# An antibody Fv against Sjogrens syndrome scleroderma autoantigen 1

The surface covered by this Fv, on Sjogrens syndrome scleroderma autoantigen 1 from Thermoprotei, spans the N-terminal tail, the helix that follows it and neighbouring cysteine-bearing loops. All structures and mutational effects described here came from computation, and none was measured in an experiment.

Target sequence: MKDETLVKKMAELLKSGATMLDKTCPVCNTPLFRLKNDDVVCPKCNSRVYIVSSEEEESRVFSSLAISNLEKTIATKINDLDNRLQRTSDLDELKLLTMILLGLLDALDKIRKLTK

Starting Fv: VH: QVQLTESGPGLVAPSQSLSITCTVSGFSLTNIDIHWVRQPPGKGLEWLVVIERDGNEYYNSALKSRLSISKDNSKSQVFLKMNSLQTDDTAMYYCARGFSMDYWGQGTTLTVSS VL: DIELTQSPATLSVTPGDSVSLSCRASQSIDIGLHWYQQKSHESPRLLIKYVKMSQSGIPSRFSGSGSGTDFTLSINSVETEDFGMYFCQQSYSEPDTFGGGTKLEIK

Co-folded model of the target and the binder:
Amino acid sequence: MKDETLVKKMAELLKSGATMLDKTCPVCNTPLFRLKNDDVVCPKCNSRVYIVSSEEEESRVFSSLAISNLEKTIATKINDLDNRLQRTSDLDELKLLTMILLGLLDALDKIRKLTK
Amino acid sequence: QVQLTESGPGLVAPSQSLSITCTVSGFSLTNIDIHWVRQPPGKGLEWLVVIERDGNEYYNSALKSRLSISKDNSKSQVFLKMNSLQTDDTAMYYCARGFSMDYWGQGTTLTVSS
Amino acid sequence: DIELTQSPATLSVTPGDSVSLSCRASQSIDIGLHWYQQKSHESPRLLIKYVKMSQSGIPSRFSGSGSGTDFTLSINSVETEDFGMYFCQQSYSEPDTFGGGTKLEIK
Repeated sequence: MKDETLVKKMAELLKSGATMLDKTCPVCNTPLFRLKNDDVVCPKCNSRVYIVSSEEEESRVFSSLAISNLEKTIATKINDLDNRLQRTSDLDELKLLTMILLGLLDALDKIRKLTK
Repeated sequence: QVQLTESGPGLVAPSQSLSITCTVSGFSLTNIDIHWVRQPPGKGLEWLVVIERDGNEYYNSALKSRLSISKDNSKSQVFLKMNSLQTDDTAMYYCARGFSMDYWGQGTTLTVSS
Repeated sequence: DIELTQSPATLSVTPGDSVSLSCRASQSIDIGLHWYQQKSHESPRLLIKYVKMSQSGIPSRFSGSGSGTDFTLSINSVETEDFGMYFCQQSYSEPDTFGGGTKLEIK
């Protein structure tokens, strides 16, 4: 009884003190649950989901795969930037590349804290 | 934009077979389940079958001997087949997505008549 | 099969009234209860999922409540576009089943 299993999982999460959120899984559209440890999970995918908020924008929901892909992209861009830093002797270009590097490292740090 | 569209033969004779296609867009069949539901003219809704994202199939037990479902994930299509049609199979046939059926097609009418 | 009994069968109201539609399950279905609106010649439209979770784009005047076997769809201040049929559906166990519907009509 496949459908009984999902609703039963949801009921057990609620009994354990989890909260059903008004946001849904970006993969399968199942309601998300916030656990007592503050993790957000999809009970159908059995996976962690990340909610990212900013002061000026509505919260966004990201799958674990989407976050992993972003981390790989940032790492690739940092490698590309390193290659450019090694070849430049122009101080204006060095300043720009250093600013971009700090931005990429900050983004990577925020991803690590989100996925801890 | 999530969209589902049913296409089918419209009119068939008794004892023949029905084949209807649900074409989806805006989501992947590898992620979300698809249901078939029918509605006879002026009557309520009857659930027929689901095909899950992983390919598992669950049928309405009263109709299971006459129904089959399949899908082609790469073409974004779900196929419903019903055998041994009778006049009381005349209905609007809908496909709908997901466990809570948040999007429905517009439906395709099947008339079973001599 | 789990039976869903909707009451009343017909509800005649004036725009601006607030109404409640009942759905009763033949056994406990936990939170596996959903509500749909169907207007004449249209497909069903999901309003409320998992008893009380509003579908995206649904007006806030629609709300759901209940647990176990007794469930309610509430419409606060009915508008002219709200007239039509309302169905509940359970997804607790197969086969999924629908209630017989409540017709909301203008008085």

Residues are numbered sequentially along each chain, without an antibody numbering scheme.

In the starting model, the target's helix presented L6, V7, M10, A11 and L14 to light-chain D30, I31, Y50 and Y92 and to heavy-chain F99. Heavy-chain N31, I32 and D102 met the target loop running from V27 to N29, while heavy-chain D33, E52 and R53 reached the target lysines K2 and K44. Each step was made on the best design so far and compared with it.

## CDR-H3 and the first loop of each chain

Heavy-chain R97→N lowered predicted affinity. The arginine, in CDR-H3, had only grazed target N29, and the asparagine made no lasting contact, although heavy-chain F27 now lay against N29. So marginal a contact hardly explains the loss; the arginine may have helped to shape its own loop. The starting design was retained.

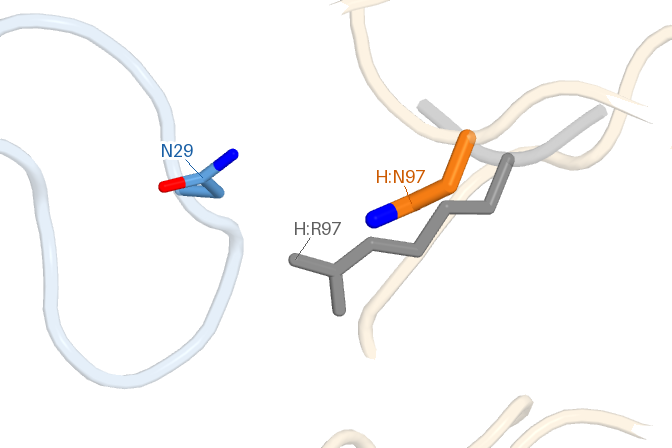
Heavy-chain R97→N beside target N29, with the old side chain in gray, the new one in orange and target residues in blue. Only one of the repeated predictions is pictured each time, with dashes for its possible hydrogen bonds; the text goes by what most predictions agree on, which may be fewer bonds.

With heavy-chain N31→H + light-chain I29→Y + light-chain D30→N, predicted affinity was far lower. Heavy-chain N31 had rested on target V27, light-chain D30 had rested on target A11, and light-chain I29 had brushed target V7. The variant could not be placed on the target with confidence, so there were no new contacts to inspect and no way to apportion the loss. All three mutations were dropped.

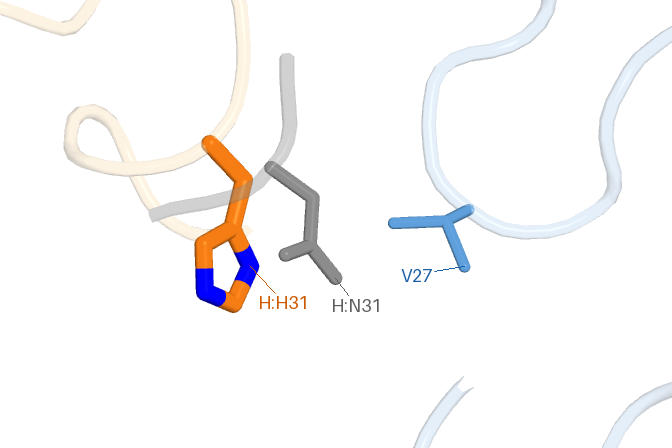
Heavy-chain N31→H next to target V27.

## The light chain along the target helix

Light-chain Y92→R gave a much lower predicted affinity and was discarded. The CDR-L3 tyrosine had packed against target V7, whereas the arginine variant had no reliable binding arrangement. A charged group is probably a poor cover for valine, and it may also have been repelled by the adjacent target K8.

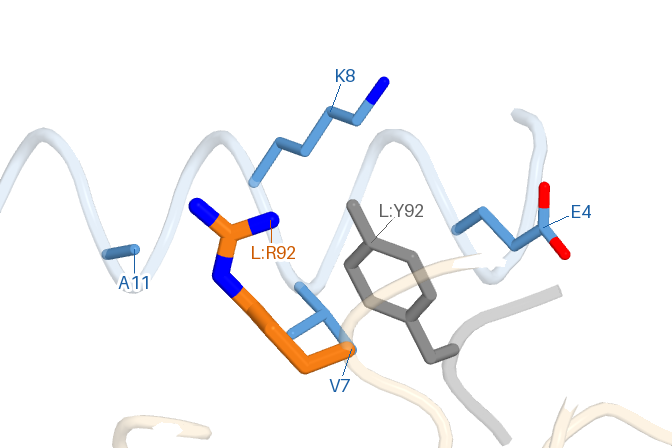
Light-chain Y92→R with target E4, V7, K8 and A11.

Predicted affinity also fell steeply with light-chain I31→R. This CDR-L1 isoleucine had sat against target M10 and L14, nonpolar side chains one helical turn apart. With arginine, the modelled complex became uncertain. The likely cause was the cost of taking a charge out of water and setting it on a hydrophobic patch, and the isoleucine stayed.

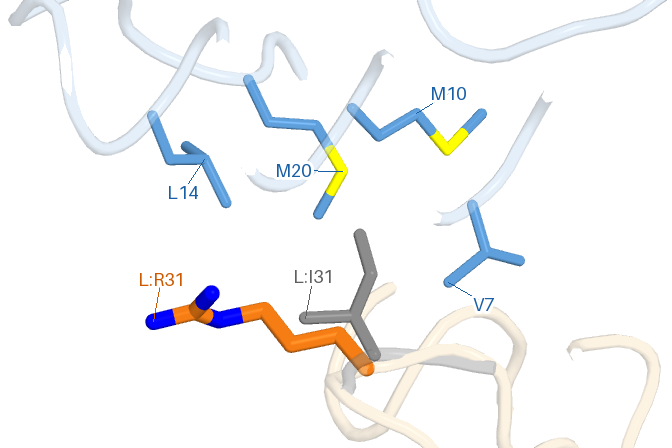
Light-chain I31→R, laid onto the earlier design's pose, with target V7, M10, L14 and M20.

## CDR-H1 and the CDR3 loops

Heavy-chain N31→Y + heavy-chain I32→L + light-chain E94→D left predicted affinity essentially unchanged. Heavy-chain Y31 kept the contact with target V27, extended to L65 and hydrogen-bonded to N69. Heavy-chain L32 covered target C28 as isoleucine had. Light-chain D94 skimmed target M1 and K2, where glutamate had skimmed K2. The wider reach brought no net benefit, though opposing effects may have cancelled, and the starting design remained the best so far.

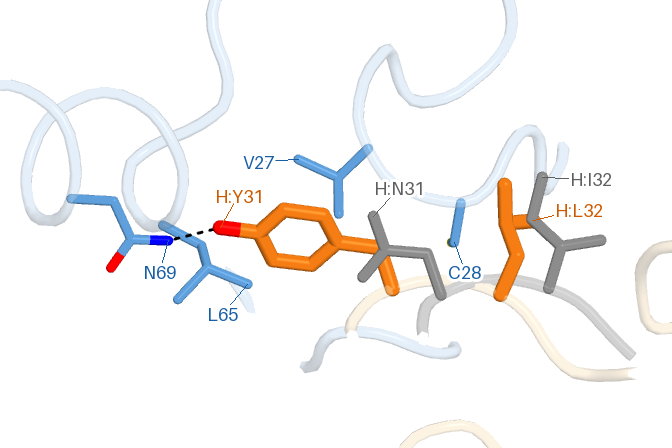
Heavy-chain N31→Y + I32→L with target V27, C28, L65 and N69.

Heavy-chain D33→T made predicted affinity far lower. The CDR-H1 aspartate had formed a salt bridge with target K44, which a neutral threonine cannot reproduce, and the variant found no dependable placement. This suggested that the charge pair helped to anchor the heavy chain, and the aspartate was kept.

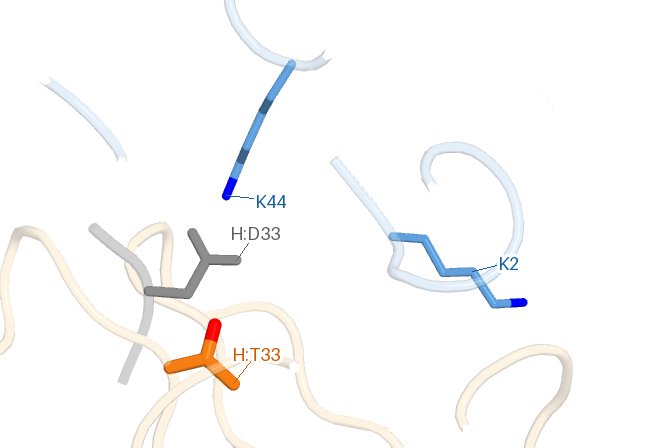
Heavy-chain D33→T with target K2 and K44.

For heavy-chain F99→Y, predicted affinity was higher. The CDR-H3 phenylalanine had lain against target L6 and V7; the tyrosine instead hydrogen-bonded to target K2. The position lies where the nonpolar helix meets the charged tail, so a side chain with a polar end plausibly suited it better. This became the best design so far. In its model, light-chain E94 formed a salt bridge with target K2, and light-chain Y92 contacted target V7 and K8 and made a backbone hydrogen bond to T5.

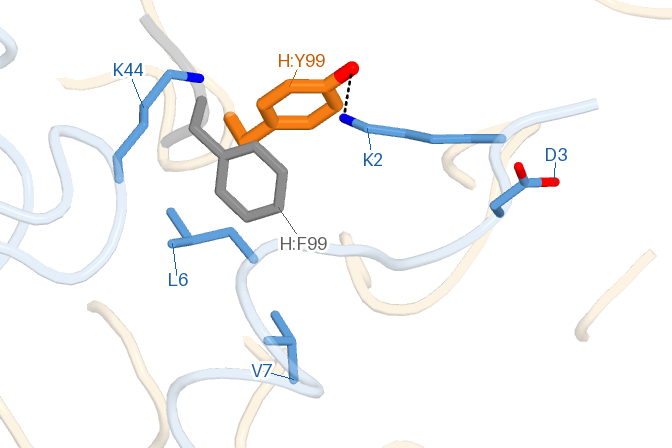
Heavy-chain F99→Y among target K2, D3, L6, V7 and K44.

## Around the target's lysines and cysteine loops

The combination heavy-chain N31→Y + heavy-chain E52→D + light-chain Y92→L sharply lowered predicted affinity. In CDR-H2, E52 had been paired with target K2, but aspartate, one methylene shorter, held no stable contact. Light-chain L92 stayed on target V7 while losing T5 and K8. Heavy-chain Y31 still met target V27, and heavy-chain Y99 picked up target L6. The broken salt bridge was a plausible contributor, but it was not tested separately. The set was dropped.

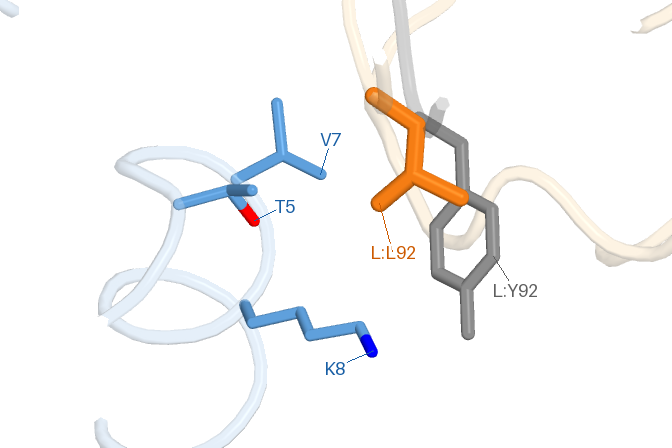
Light-chain Y92→L with target T5, V7 and K8.

On its own, heavy-chain N31→Y gave a lower predicted affinity. The tyrosine rested on target V27 just as asparagine had, without reaching L65 or N69, and heavy-chain Y58 gained a contact with target M1. These contacts did not account for the decline, but the larger ring evidently offered no advantage by itself. Asparagine remained in the best design so far.

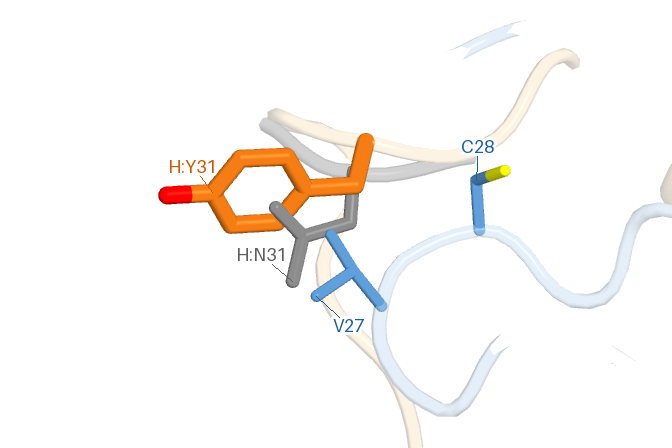
Heavy-chain N31→Y beside target V27 and C28.

Predicted affinity was much lower after heavy-chain N31→F + I32→W + R53→I. N31 and I32 had covered target V27 and C28, while R53 in CDR-H2 had lain along target K44 and hydrogen-bonded to its backbone. No trustworthy complex emerged for the variant. Tryptophan may have crowded the loop, and an isoleucine side chain cannot donate a hydrogen bond, but these effects could not be separated. None of the mutations was kept.

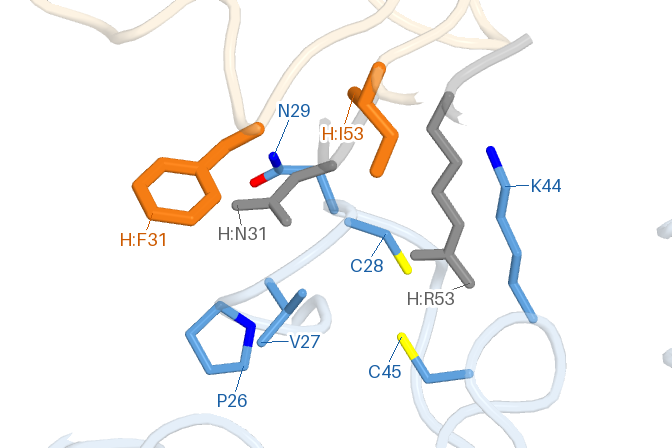
Heavy-chain N31→F + R53→I with target P26, V27, C28, N29, K44 and C45.

Light-chain E94→H caused a large drop in predicted affinity. The CDR-L3 glutamate had packed against target K2 and paired with its charge, whereas histidine made no persistent contact. Being shorter and mostly neutral, histidine probably could not hold the lysine. Although E94 had been peripheral in the starting model, it mattered in this background and was retained.

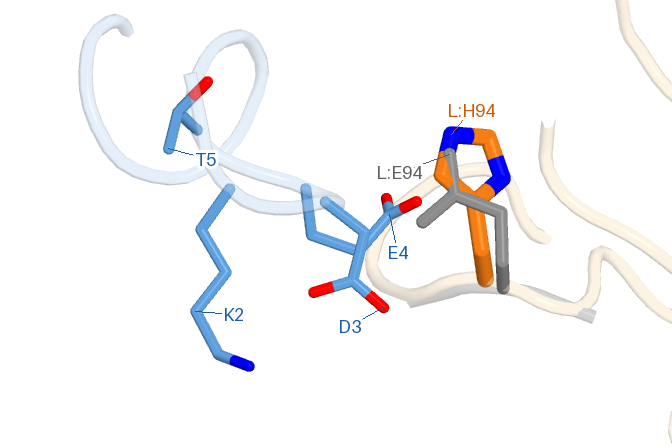
Light-chain E94→H near target K2, D3, E4 and T5.

Heavy-chain R53→K + light-chain D30→L + light-chain E94→D likewise left predicted affinity far lower. Heavy-chain K53 lost the backbone hydrogen bond and only brushed target K44, and light-chain D94 no longer held target K2. Light-chain L30 spread from target A11 onto V7 and K8. Elsewhere, light-chain K49 hydrogen-bonded to the backbone of target N29, and light-chain Y50 gained target D3 and V7, while heavy-chain N31 and I32 came off target V27 and C28.

The Fv appeared to have shifted. Preserving the charges at heavy-chain 53 and light-chain 94 had not preserved their interactions, though no single mutation could be blamed. The variant was set aside.

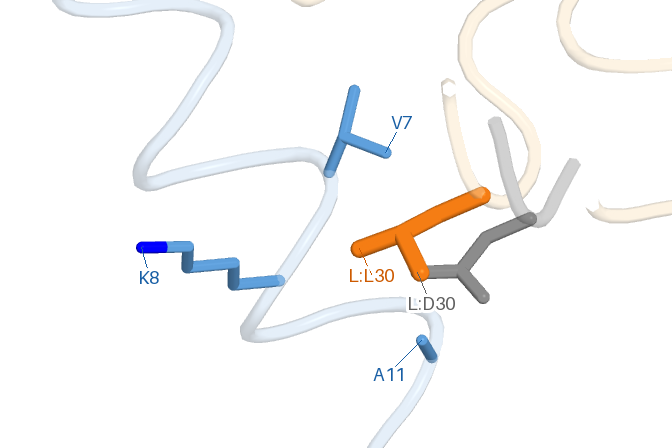
Light-chain D30→L against target V7, K8 and A11.

With heavy-chain I32→Y, predicted affinity was lower. The tyrosine kept isoleucine's contact with target C28 and added N29. Heavy-chain E52 also gained a salt bridge with target K44, and heavy-chain Y99 packed against target L6 and hydrogen-bonded to its backbone. The added contacts leave the loss unexplained; a compact aliphatic side chain may simply fit this spot better. Isoleucine stayed.

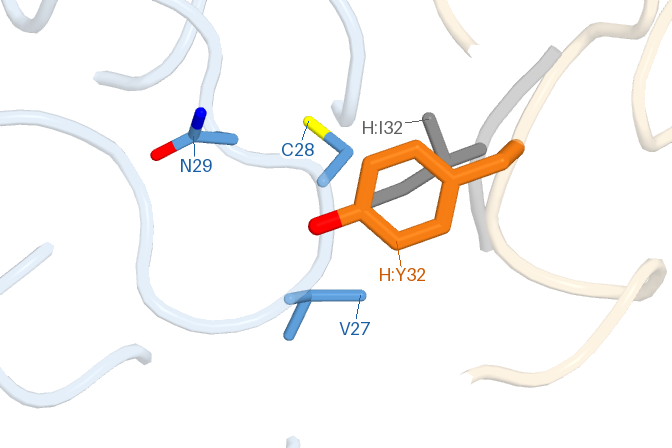
Heavy-chain I32→Y with target V27, C28 and N29.

Heavy-chain R53→Y lowered predicted affinity severely and was rejected. Arginine had run alongside target K44 and bonded to its backbone, and with tyrosine the Fv's position became uncertain. A rigid ring probably could not imitate arginine's flexible reach and hydrogen-bonding tip. This agreed with the isoleucine and lysine variants, although those had carried other mutations.

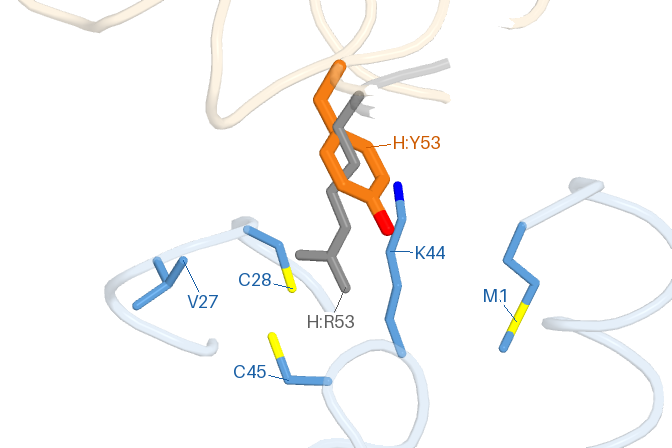
Heavy-chain R53→Y with target M1, V27, C28, K44 and C45.

Heavy-chain N31→F + heavy-chain Y99→D + light-chain Y92→L raised predicted affinity. Heavy-chain F31 kept target V27 and reached L65, a nonpolar pair suited to a phenyl ring. Heavy-chain D99 gave up tyrosine's hydrogen bond to target K2 and lay against L6. Light-chain L92 preserved the contacts with target V7 and K8 and the backbone hydrogen bond to T5. Elsewhere, heavy-chain E52 added a salt bridge with target K44, heavy-chain R53 packed against target C45, and light-chain E94 hydrogen-bonded to the backbone of target K2.

An extra acid may have suited this lysine-rich region, although D99 itself formed no salt bridge. Heavy-chain F31 and light-chain L92 had each appeared in a much poorer combination, so the gain could only be credited to the set, which was carried forward whole.

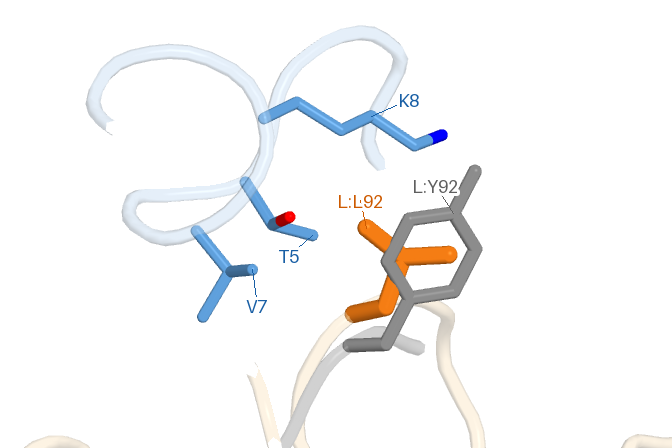
Light-chain Y92→L beside target T5, V7 and K8.

## The interface as a whole

The best design overall differed from the start by heavy-chain N31→F + heavy-chain F99→D + light-chain Y92→L, with position 99 having passed through tyrosine. Its predicted affinity was far higher than that of the starting Fv, and its modelled interface was of moderate confidence.

Final Fv: VH: QVQLTESGPGLVAPSQSLSITCTVSGFSLTFIDIHWVRQPPGKGLEWLVVIERDGNEYYNSALKSRLSISKDNSKSQVFLKMNSLQTDDTAMYYCARGDSMDYWGQGTTLTVSS VL: DIELTQSPATLSVTPGDSVSLSCRASQSIDIGLHWYQQKSHESPRLLIKYVKMSQSGIPSRFSGSGSGTDFTLSINSVETEDFGMYFCQQSLSEPDTFGGGTKLEIK

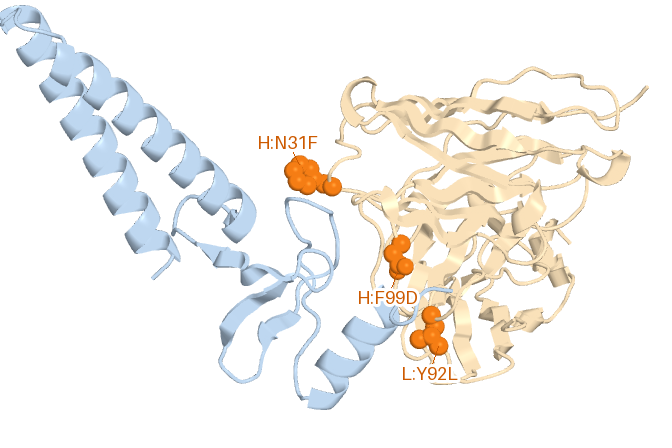
The final complex, with the target in pale blue, the Fv in pale orange and the side chains that differ from the start as orange spheres.

The predictions favor acidic side chains facing target K2 and K44: aspartate at heavy-chain 33, and glutamate at heavy-chain 52 and light-chain 94. They also favor arginine at heavy-chain 53, beside the loop holding target K44 and C45, and at heavy-chain 97. Along the target helix, they favor isoleucine at light-chain 31 over M10 and L14, and leucine or tyrosine at light-chain 92 over V7.

On the target's C28, a compact aliphatic residue at heavy-chain 32 is preferred. Heavy-chain 99 did better with a polar group, and phenylalanine at heavy-chain 31, against target V27 and L65, is supported only as part of the final combination. The predictions argue against arginine on the nonpolar helix face, against removing the acids that meet the lysines, and against enlarging a side chain merely to add contacts.